# Editing a nanobody against bacterial acylphosphatase

The target is a bacterial acylphosphatase: MATHLHITGIVQGVGYRASFDAEARRLNLSGWVRNRRDGSVEALVDGPAEAIENIIAWSRRGPSLARVTDVHVSVVDSPPPHPGRFEVLPTA

The starting nanobody, numbered sequentially along its chain: QLQLVESGGGLVQAGGSMRLSCAASGTSDILKMGWHRQAPGKQRELVAKIFLTAISYDDSVKGRFTISRDNTKNTVYLQMNSLKVEDTAVYYCAAAPSTGSTEDYWGQGTQVTVSS

Predicted structure:
Amino acid sequence: MATHLHITGIVQGVGYRASFDAEARRLNLSGWVRNRRDGSVEALVDGPAEAIENIIAWSRRGPSLARVTDVHVSVVDSPPPHPGRFEVLPTA
Amino acid sequence: QLQLVESGGGLVQAGGSMRLSCAASGTSDILKMGWHRQAPGKQRELVAKIFLTAISYDDSVKGRFTISRDNTKNTVYLQMNSLKVEDTAVYYCAAAPSTGSTEDYWGQGTQVTVSS
Repeated sequence: MATHLHITGIVQGVGYRASFDAEARRLNLSGWVRNRRDGSVEALVDGPAEAIENIIAWSRRGPSLARVTDVHVSVVDSPPPHPGRFEVLPTA
Repeated sequence: QLQLVESGGGLVQAGGSMRLSCAASGTSDILKMGWHRQAPGKQRELVAKIFLTAISYDDSVKGRFTISRDNTKNTVYLQMNSLKVEDTAVYYCAAAPSTGSTEDYWGQGTQVTVSS
């Protein structure tokens, strides 16, 4: 199982995706992050519960230029496609 | 909005048992629920929590306290066994919803007093 994050607010064009990638790598999480065409950011993370809790807390703050209004967290059955990797995916 | 109501505290003799309850009310699914405590003159400290499916305990309570959750009632319980005078504190329920930008919500606290 993996943890899905749907992130809304002023979260594109403010370094959010790049900062999320850096934080996820620091926490040794597997998964991916991407921008969505509706202006949101989407991520899938997998790893130890403490690391997942930490990235969720970070995601609600974001980098200094972001204005995060909501982070919706859910559990999904599908793990990230490349275990041990964290990737920035194309905008969808 | 998430509101938390603790119950079950009171006075108990050392070696005894007590069960705390925390009911969460609101419209959001709950990502994390748990218990913290604050003894007089000390900082609030984590006692036990459930985050997603993972359970964690402070070392001082492992083997004596058990946290459990009833998702159908959005209620978390703390079963406290083999209580010690050192367990005397105000116990606070904390929860984080699966949505929003706020990290944690807190209850008002319930006093647990363990007498020798």

Every structure and binding effect here comes from computation, not measurement.

## 1. What do S98N and T99S do together?

In the binder's CDR3 loop, Ser98 pairs backbone to backbone with target Val73, and Thr99 rests against target His72. The candidate scores above the starting design and becomes the baseline.

Asn98 packs against target Val73 and hydrogen-bonds to its backbone through the side chain, while Ser99 only grazes the target. Binder Leu52 gains contact with target Val73 and Val75, though CDR3 loses backbone bonds to target Val71 and Arg60. The new amide may help, but neither edit is isolated.

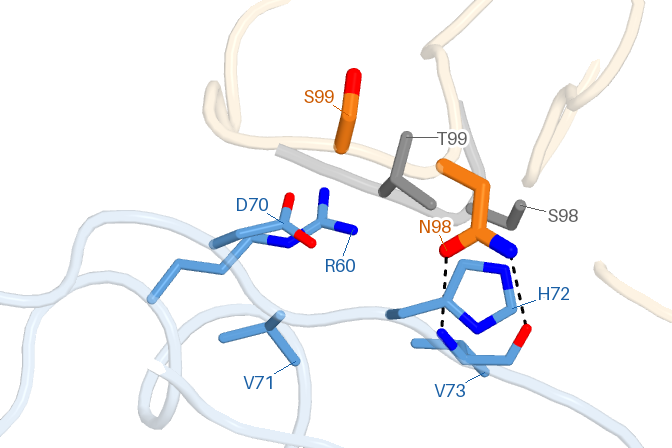
S98N and T99S near target His72 and Val73, with old side chains gray, new ones orange and target residues blue. Only one of the repeated predictions is pictured each time, with dashes for its possible hydrogen bonds; a bond that most other predictions lack is treated as absent in the text.

## 2. How do A54V and G100D fare?

Binder Ala54, in CDR2, brushes target Ala49, and the backbone of Gly100, in CDR3, bonds to target Asp70. Computed binding goes down, so the baseline stays.

Val54 sits against target Ala49, but Asp100 loses the backbone bond. Placing a carboxylate beside target Asp70 may also cause repulsion.

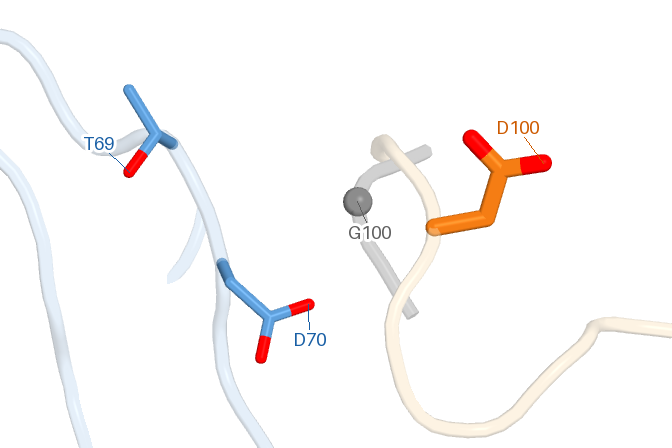
G100D beside target Thr69 and Asp70.

## 3. What follows from L31I and N98L?

Binder Leu31, in CDR1, and Asn98 both lie against target Val73, with Asn98 also bonding to its backbone. The calculation strongly disfavors the pair.

No reliable pose emerges, so contacts cannot explain the drop.

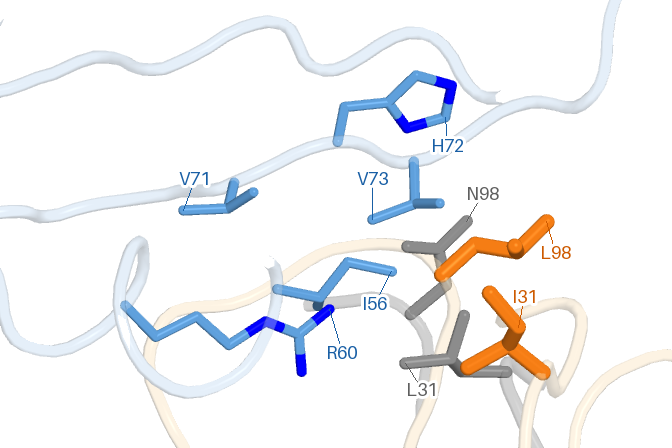
L31I and N98L around target Ile56, His72 and Val73.

## 4. Do F51L and T102A matter?

Binder Phe51, in CDR2, covers Ile52, Glu53 and Ile56 on a target helix, while Thr102, in CDR3, leans on target Arg60. This candidate scores below the baseline.

Ala102 still meets target Arg60, but Leu51 reaches only target Glu53. Losing hydrophobic contact with the isoleucines is a plausible cost, though either edit could contribute.

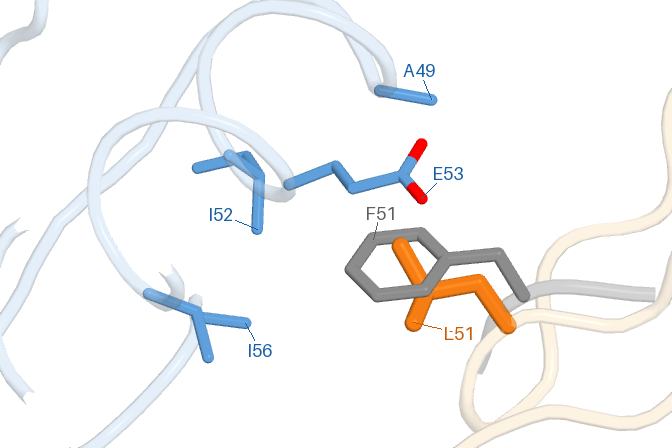
F51L facing target Ile52, Glu53 and Ile56.

## 5. What does T102H change?

Binder Thr102 has only its contact with target Arg60. Histidine is computed to be favorable and joins the baseline.

His102 keeps that contact, packs against target Val71 and hydrogen-bonds to its backbone. An imidazole offers both a flat face and polar nitrogens, which probably suits this strand. The gain comes although binder Lys32 loses its salt bridge to target Glu53, and binder Phe51 leaves target Ile52.

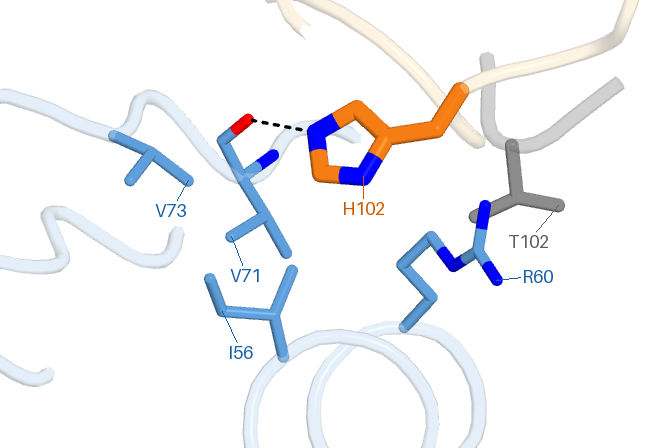
T102H near target Arg60 and Val71, with the old binder laid onto the new pose.

## 6. How does the loop respond to S101P?

Binder Ser101 only skims target Arg60. With proline there, computed binding falls.

Pro101 has no lasting contact, and binder Asp29 loses a hydrogen bond to target His72, although the binder's Lys32 salt bridge returns. Proline restricts the backbone, so it may act through loop shape, in a way that depends on its neighbors.

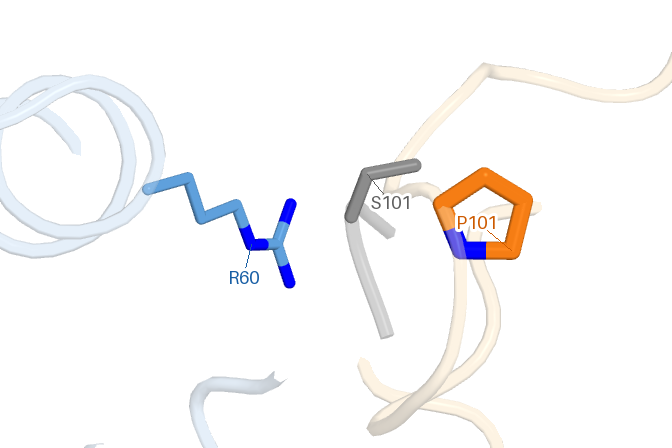
S101P next to target Arg60.

## 7. What does N98L do alone?

Binder Asn98 contacts target His72 and Val73 and bonds to the latter's backbone. The edit is disfavored by the calculation.

The pose shifts, with Leu98 using its backbone to bond to target Arg60 and Val73. Binder Leu31 and Leu52 both come off that valine. Leucine cannot make asparagine's side-chain bond, which may help hold the original arrangement.

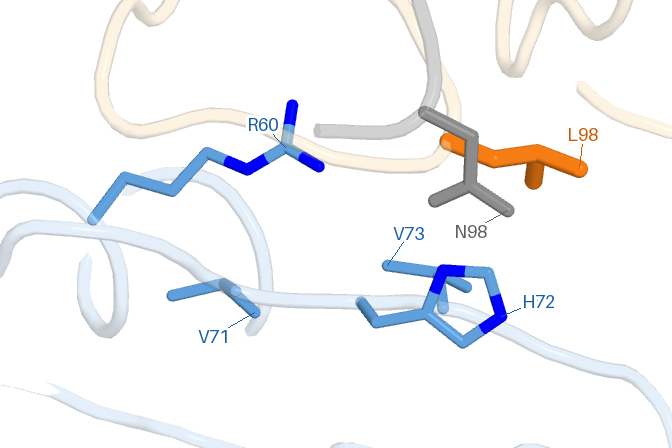
N98L among target Arg60, His72 and Val73.

## 8. Where do N98Y and G100H lead?

Binder Asn98 and Gly100 hold the same target strand, at Val73 and Asp70 respectively. The candidate scores far below the baseline.

Its pose is too uncertain to interpret. Two bulky rings might crowd the loop, but there are no dependable contacts to confirm this.

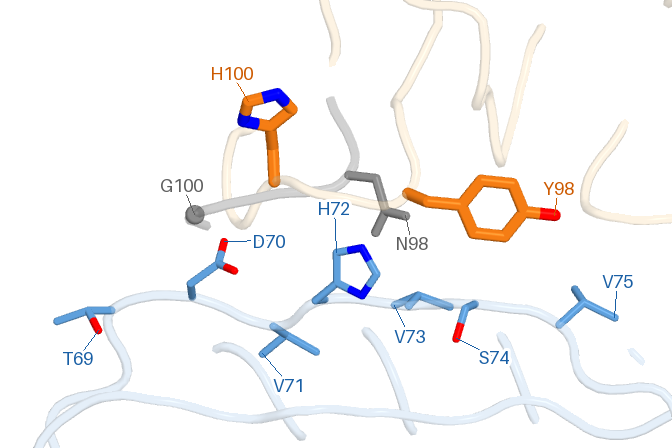
N98Y and G100H along the target stretch from Thr69 to Val75.

## 9. What is the effect of D29Y?

In CDR1, binder Asp29 hydrogen-bonds to target His72. Tyrosine is computed to be unfavorable.

Tyr29 finds no stable partner, and binder His102 loses its bond to target Val71, even as binder Phe51 covers more of the helix. The short carboxylate may help position the binder along the strand.

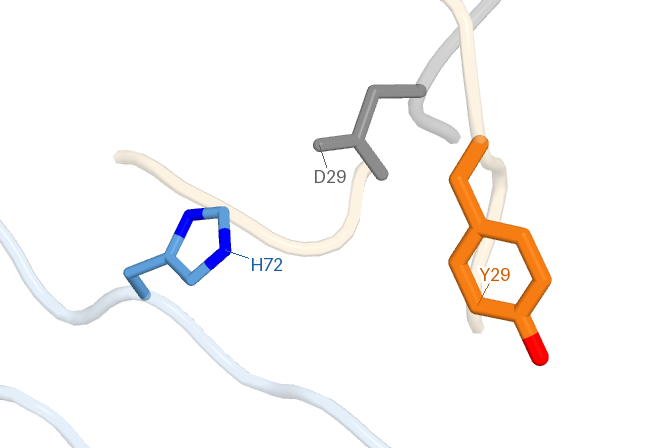
D29Y beside target His72.

## 10. How do G100N and H102L compare with the baseline?

The backbone of binder Gly100 bonds to target Asp70, while His102 engages target Arg60 and Val71. Computed binding goes down.

Asn100 keeps the backbone bond, packs against target Arg60, Thr69 and Asp70, and bonds to the backbone of target Val68. Leu102, however, loses target Val71 entirely. That loss may outweigh the additions, since more contacts need not mean a better fit.

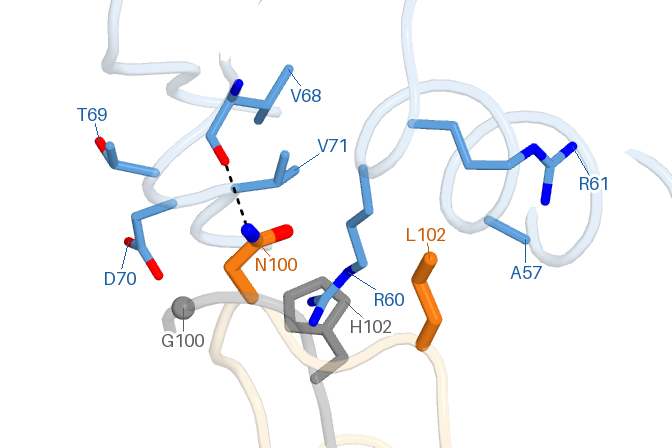
G100N and H102L near target Arg60, Val68, Asp70 and Val71.

## 11. What comes of L31V and F51M?

Binder Leu31 touches target Val73, and Phe51 lies across target Glu53 and Ile56. The calculation disfavors this pair.

Val31 preserves its contact, but Met51 keeps only target Ile56. As with leucine earlier, a nonaromatic side chain seems to cover the helix less well, although again a second edit is present.

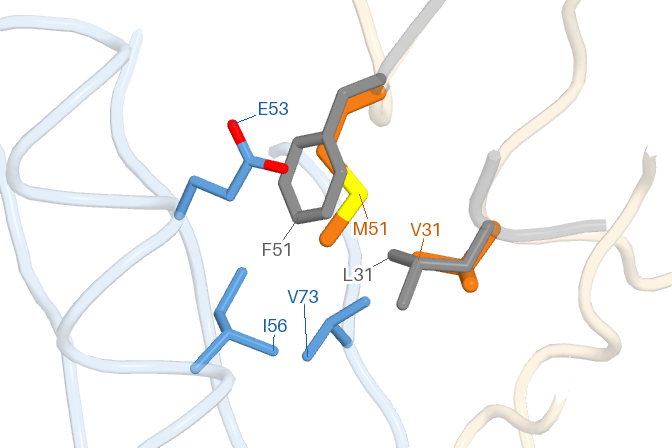
F51M and L31V against target Glu53, Ile56 and Val73.

## 12. What happens with L52W and H102F?

Binder Leu52, in CDR2, rests on target Val73, and His102 bonds to the backbone of target Val71. Computed binding drops sharply.

Trp52 bonds to target Thr3 and spreads over target Ile56, Val73, Ser74 and Val75. Phe102 retains histidine's packing partners but cannot make its side-chain bond. That missing bond, the tryptophan's bulk, or both could be responsible.

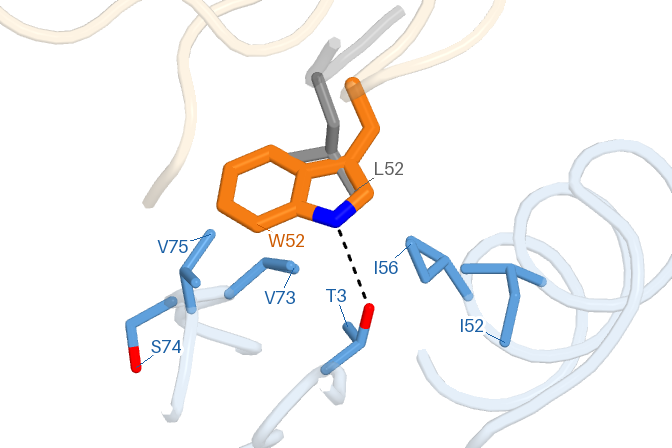
L52W among target Thr3, Ile56, Val73 and Val75.

## 13. How does L31I fare alongside E103K?

Binder Leu31 contacts target Val73. Glu103, in CDR3, began with a salt bridge to target Arg61 but now has no regular partner. The pair is favored by the calculation, and both edits enter the baseline.

Ile31 still meets target Val73, and Lys103 makes no persistent contact, so these contacts do not explain the gain. Side-chain shape or overall charge might.

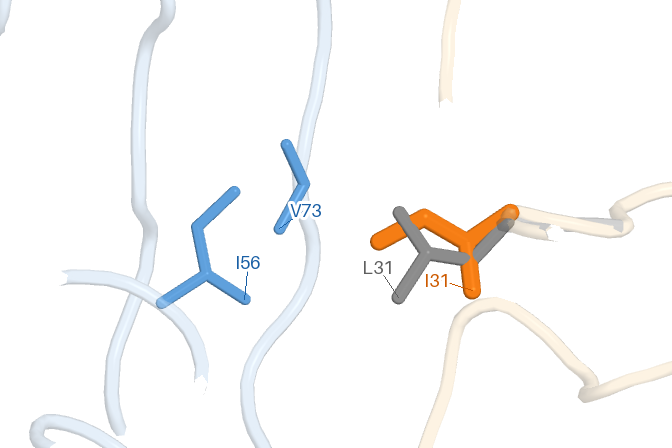
L31I near target Ile56 and Val73.

## 14. Do S56T and S99K make a difference?

Binder Ser56, in CDR2, has no consistent contact, and Ser99 just brushes target Asp70 and Val71. Computed binding is essentially unchanged, and the baseline is kept.

Thr56 and Lys99 are as loosely involved as their predecessors, which probably explains the tie.

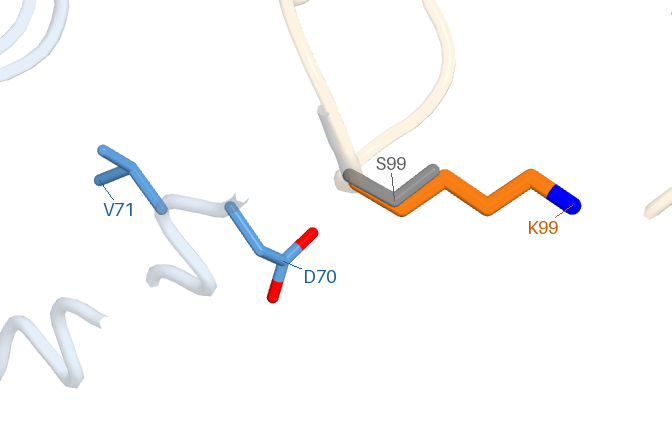
S99K beside target Asp70 and Val71.

## 15. What does H102Q do?

Binder His102 packs against target Arg60 and Val71, bonding to the first through its own backbone and to the second through its ring. Glutamine scores below the baseline.

Gln102 bonds to target Arg60 but misses Val71, and binder Asn98 loses hold of target His72. Polarity alone appears insufficient without histidine's geometry.

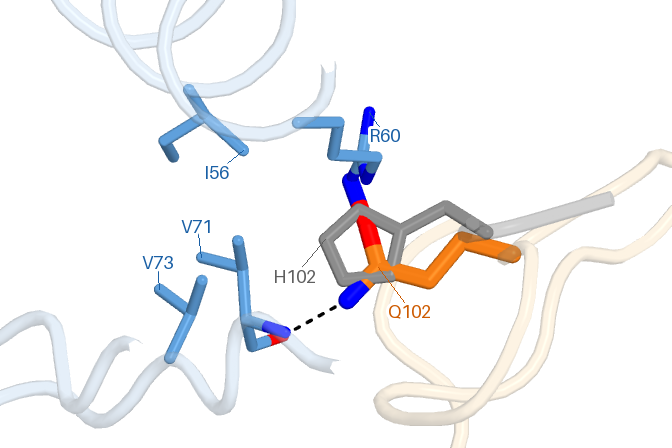
H102Q near target Arg60 and Val71.

## 16. How do I31Y and H102Y play out?

Binder Ile31 sits on target Val73, while His102 spans target Arg60 and Val71. The pair is computed to be strongly unfavorable.

Both tyrosines settle against target Arg60, with Tyr31 bonding to it, and both abandon the valines. These larger rings may not fit against the strand.

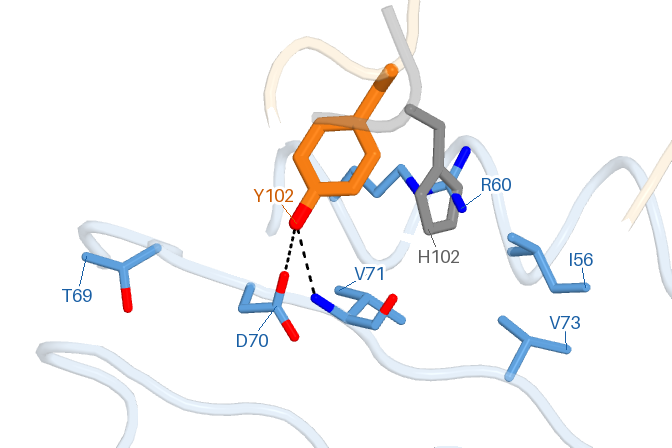
H102Y among target Arg60, Asp70 and Val71.

## 17. What about A96L with S101P?

In CDR3, binder Ala96 has no stable contact, while Ser101 now makes a backbone bond to target Arg60. The candidate scores about level with the baseline and is not carried forward.

Neither new residue holds the target. Binder Lys32 regains target Glu53 and binder Phe51 regains target Ile52, perhaps offsetting the bonds lost at binder positions 101 and 29.

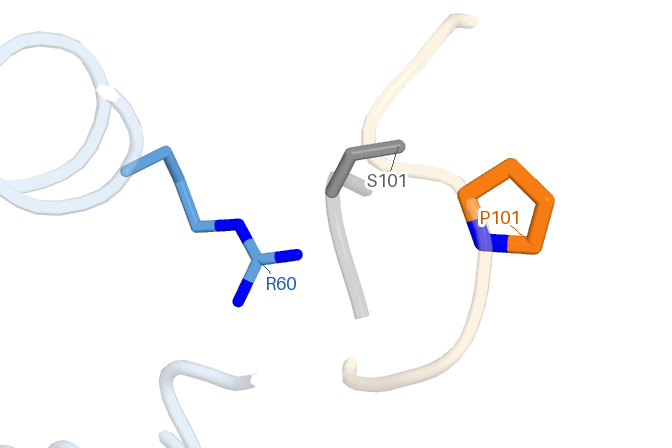
S101P beside target Arg60.

## 18. How do S99K and S101P combine?

Binder Ser99 lightly touches target Asp70 and Val71, and Ser101 bonds to target Arg60. Each edit has appeared in a neutral pair, yet together they score far below the baseline.

Lys99 meets target His72, Pro101 loses its contact, and binder His102 comes away from target Val71. The two edits may reshape the loop enough to dislodge the histidine.

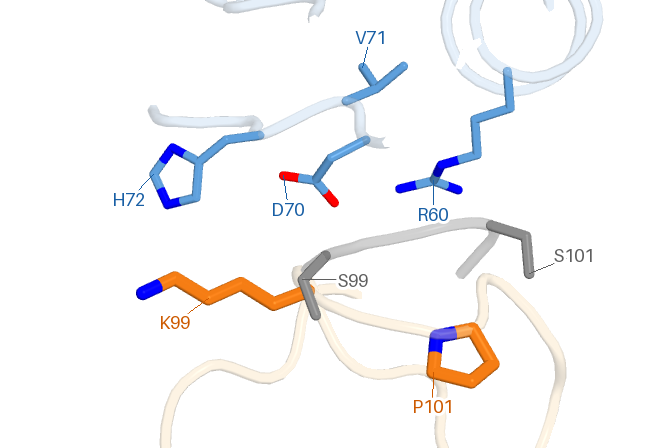
S99K and S101P near target Arg60, Val71 and His72.

## 19. What does D29Y do on this baseline?

Binder Asp29 still bonds to target His72, now with Ile31 and Lys103 in the binder. Computed binding goes down steeply.

Tyr29 again finds no partner, and binder His102 again loses its bond to target Val71. Binder Leu52 and Asn98 also lose packing on the strand, suggesting a disturbance that spreads beyond CDR1.

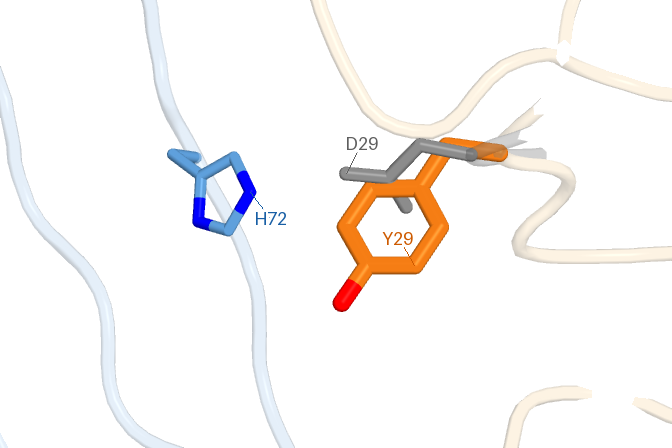
D29Y next to target His72.

## What does this target want from a binder?

The best design is candidate 13: QLQLVESGGGLVQAGGSMRLSCAASGTSDIIKMGWHRQAPGKQRELVAKIFLTAISYDDSVKGRFTISRDNTKNTVYLQMNSLKVEDTAVYYCAAAPNSGSHKDYWGQGTQVTVSS

It carries L31I, S98N, T99S, T102H and E103K. Its computed binding is far above that of the starting design, and its interface is predicted with moderate confidence.

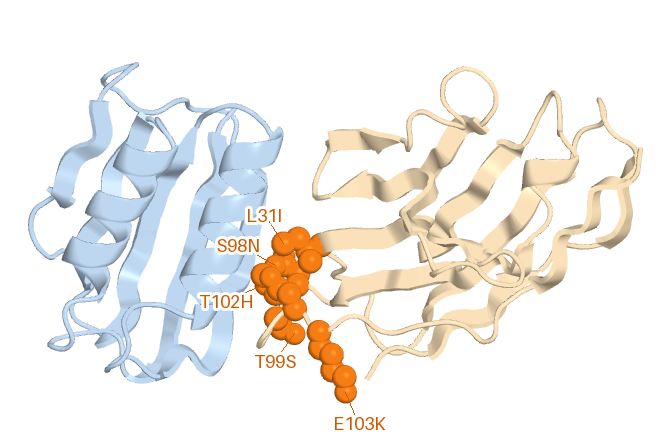
The whole final complex, with the target pale blue, the binder pale orange and side chains that differ from the start as orange spheres.

The predictions favor a binder that hydrogen-bonds along the target strand from Asp70 to Val73. In the binder, that means Asn98 reaching the backbone of target Val73, Gly100 offering its backbone to target Asp70, and Asp29 meeting target His72. Binder His102 has the clearest support: among the residues tried there, only histidine both packs against target Arg60 and bonds to the backbone of target Val71.

Around these bonds, the favored design places medium-sized aliphatic side chains, binder Ile31 and Leu52, on target Val73, and the aromatic binder Phe51 on the helix at target Glu53 and Ile56. Binder Lys49 keeps a salt bridge to target Glu53, though no edit tests it.

The calculations argue against tyrosine at binder position 29, leucine at 98 and replacing His102. Proline at 101 is risky, as are bulkier rings at 31, 52, 98 and 100, although those rings appear only in paired edits. Extra contacts elsewhere are not predicted to make up for losing the hydrogen bonds to the strand.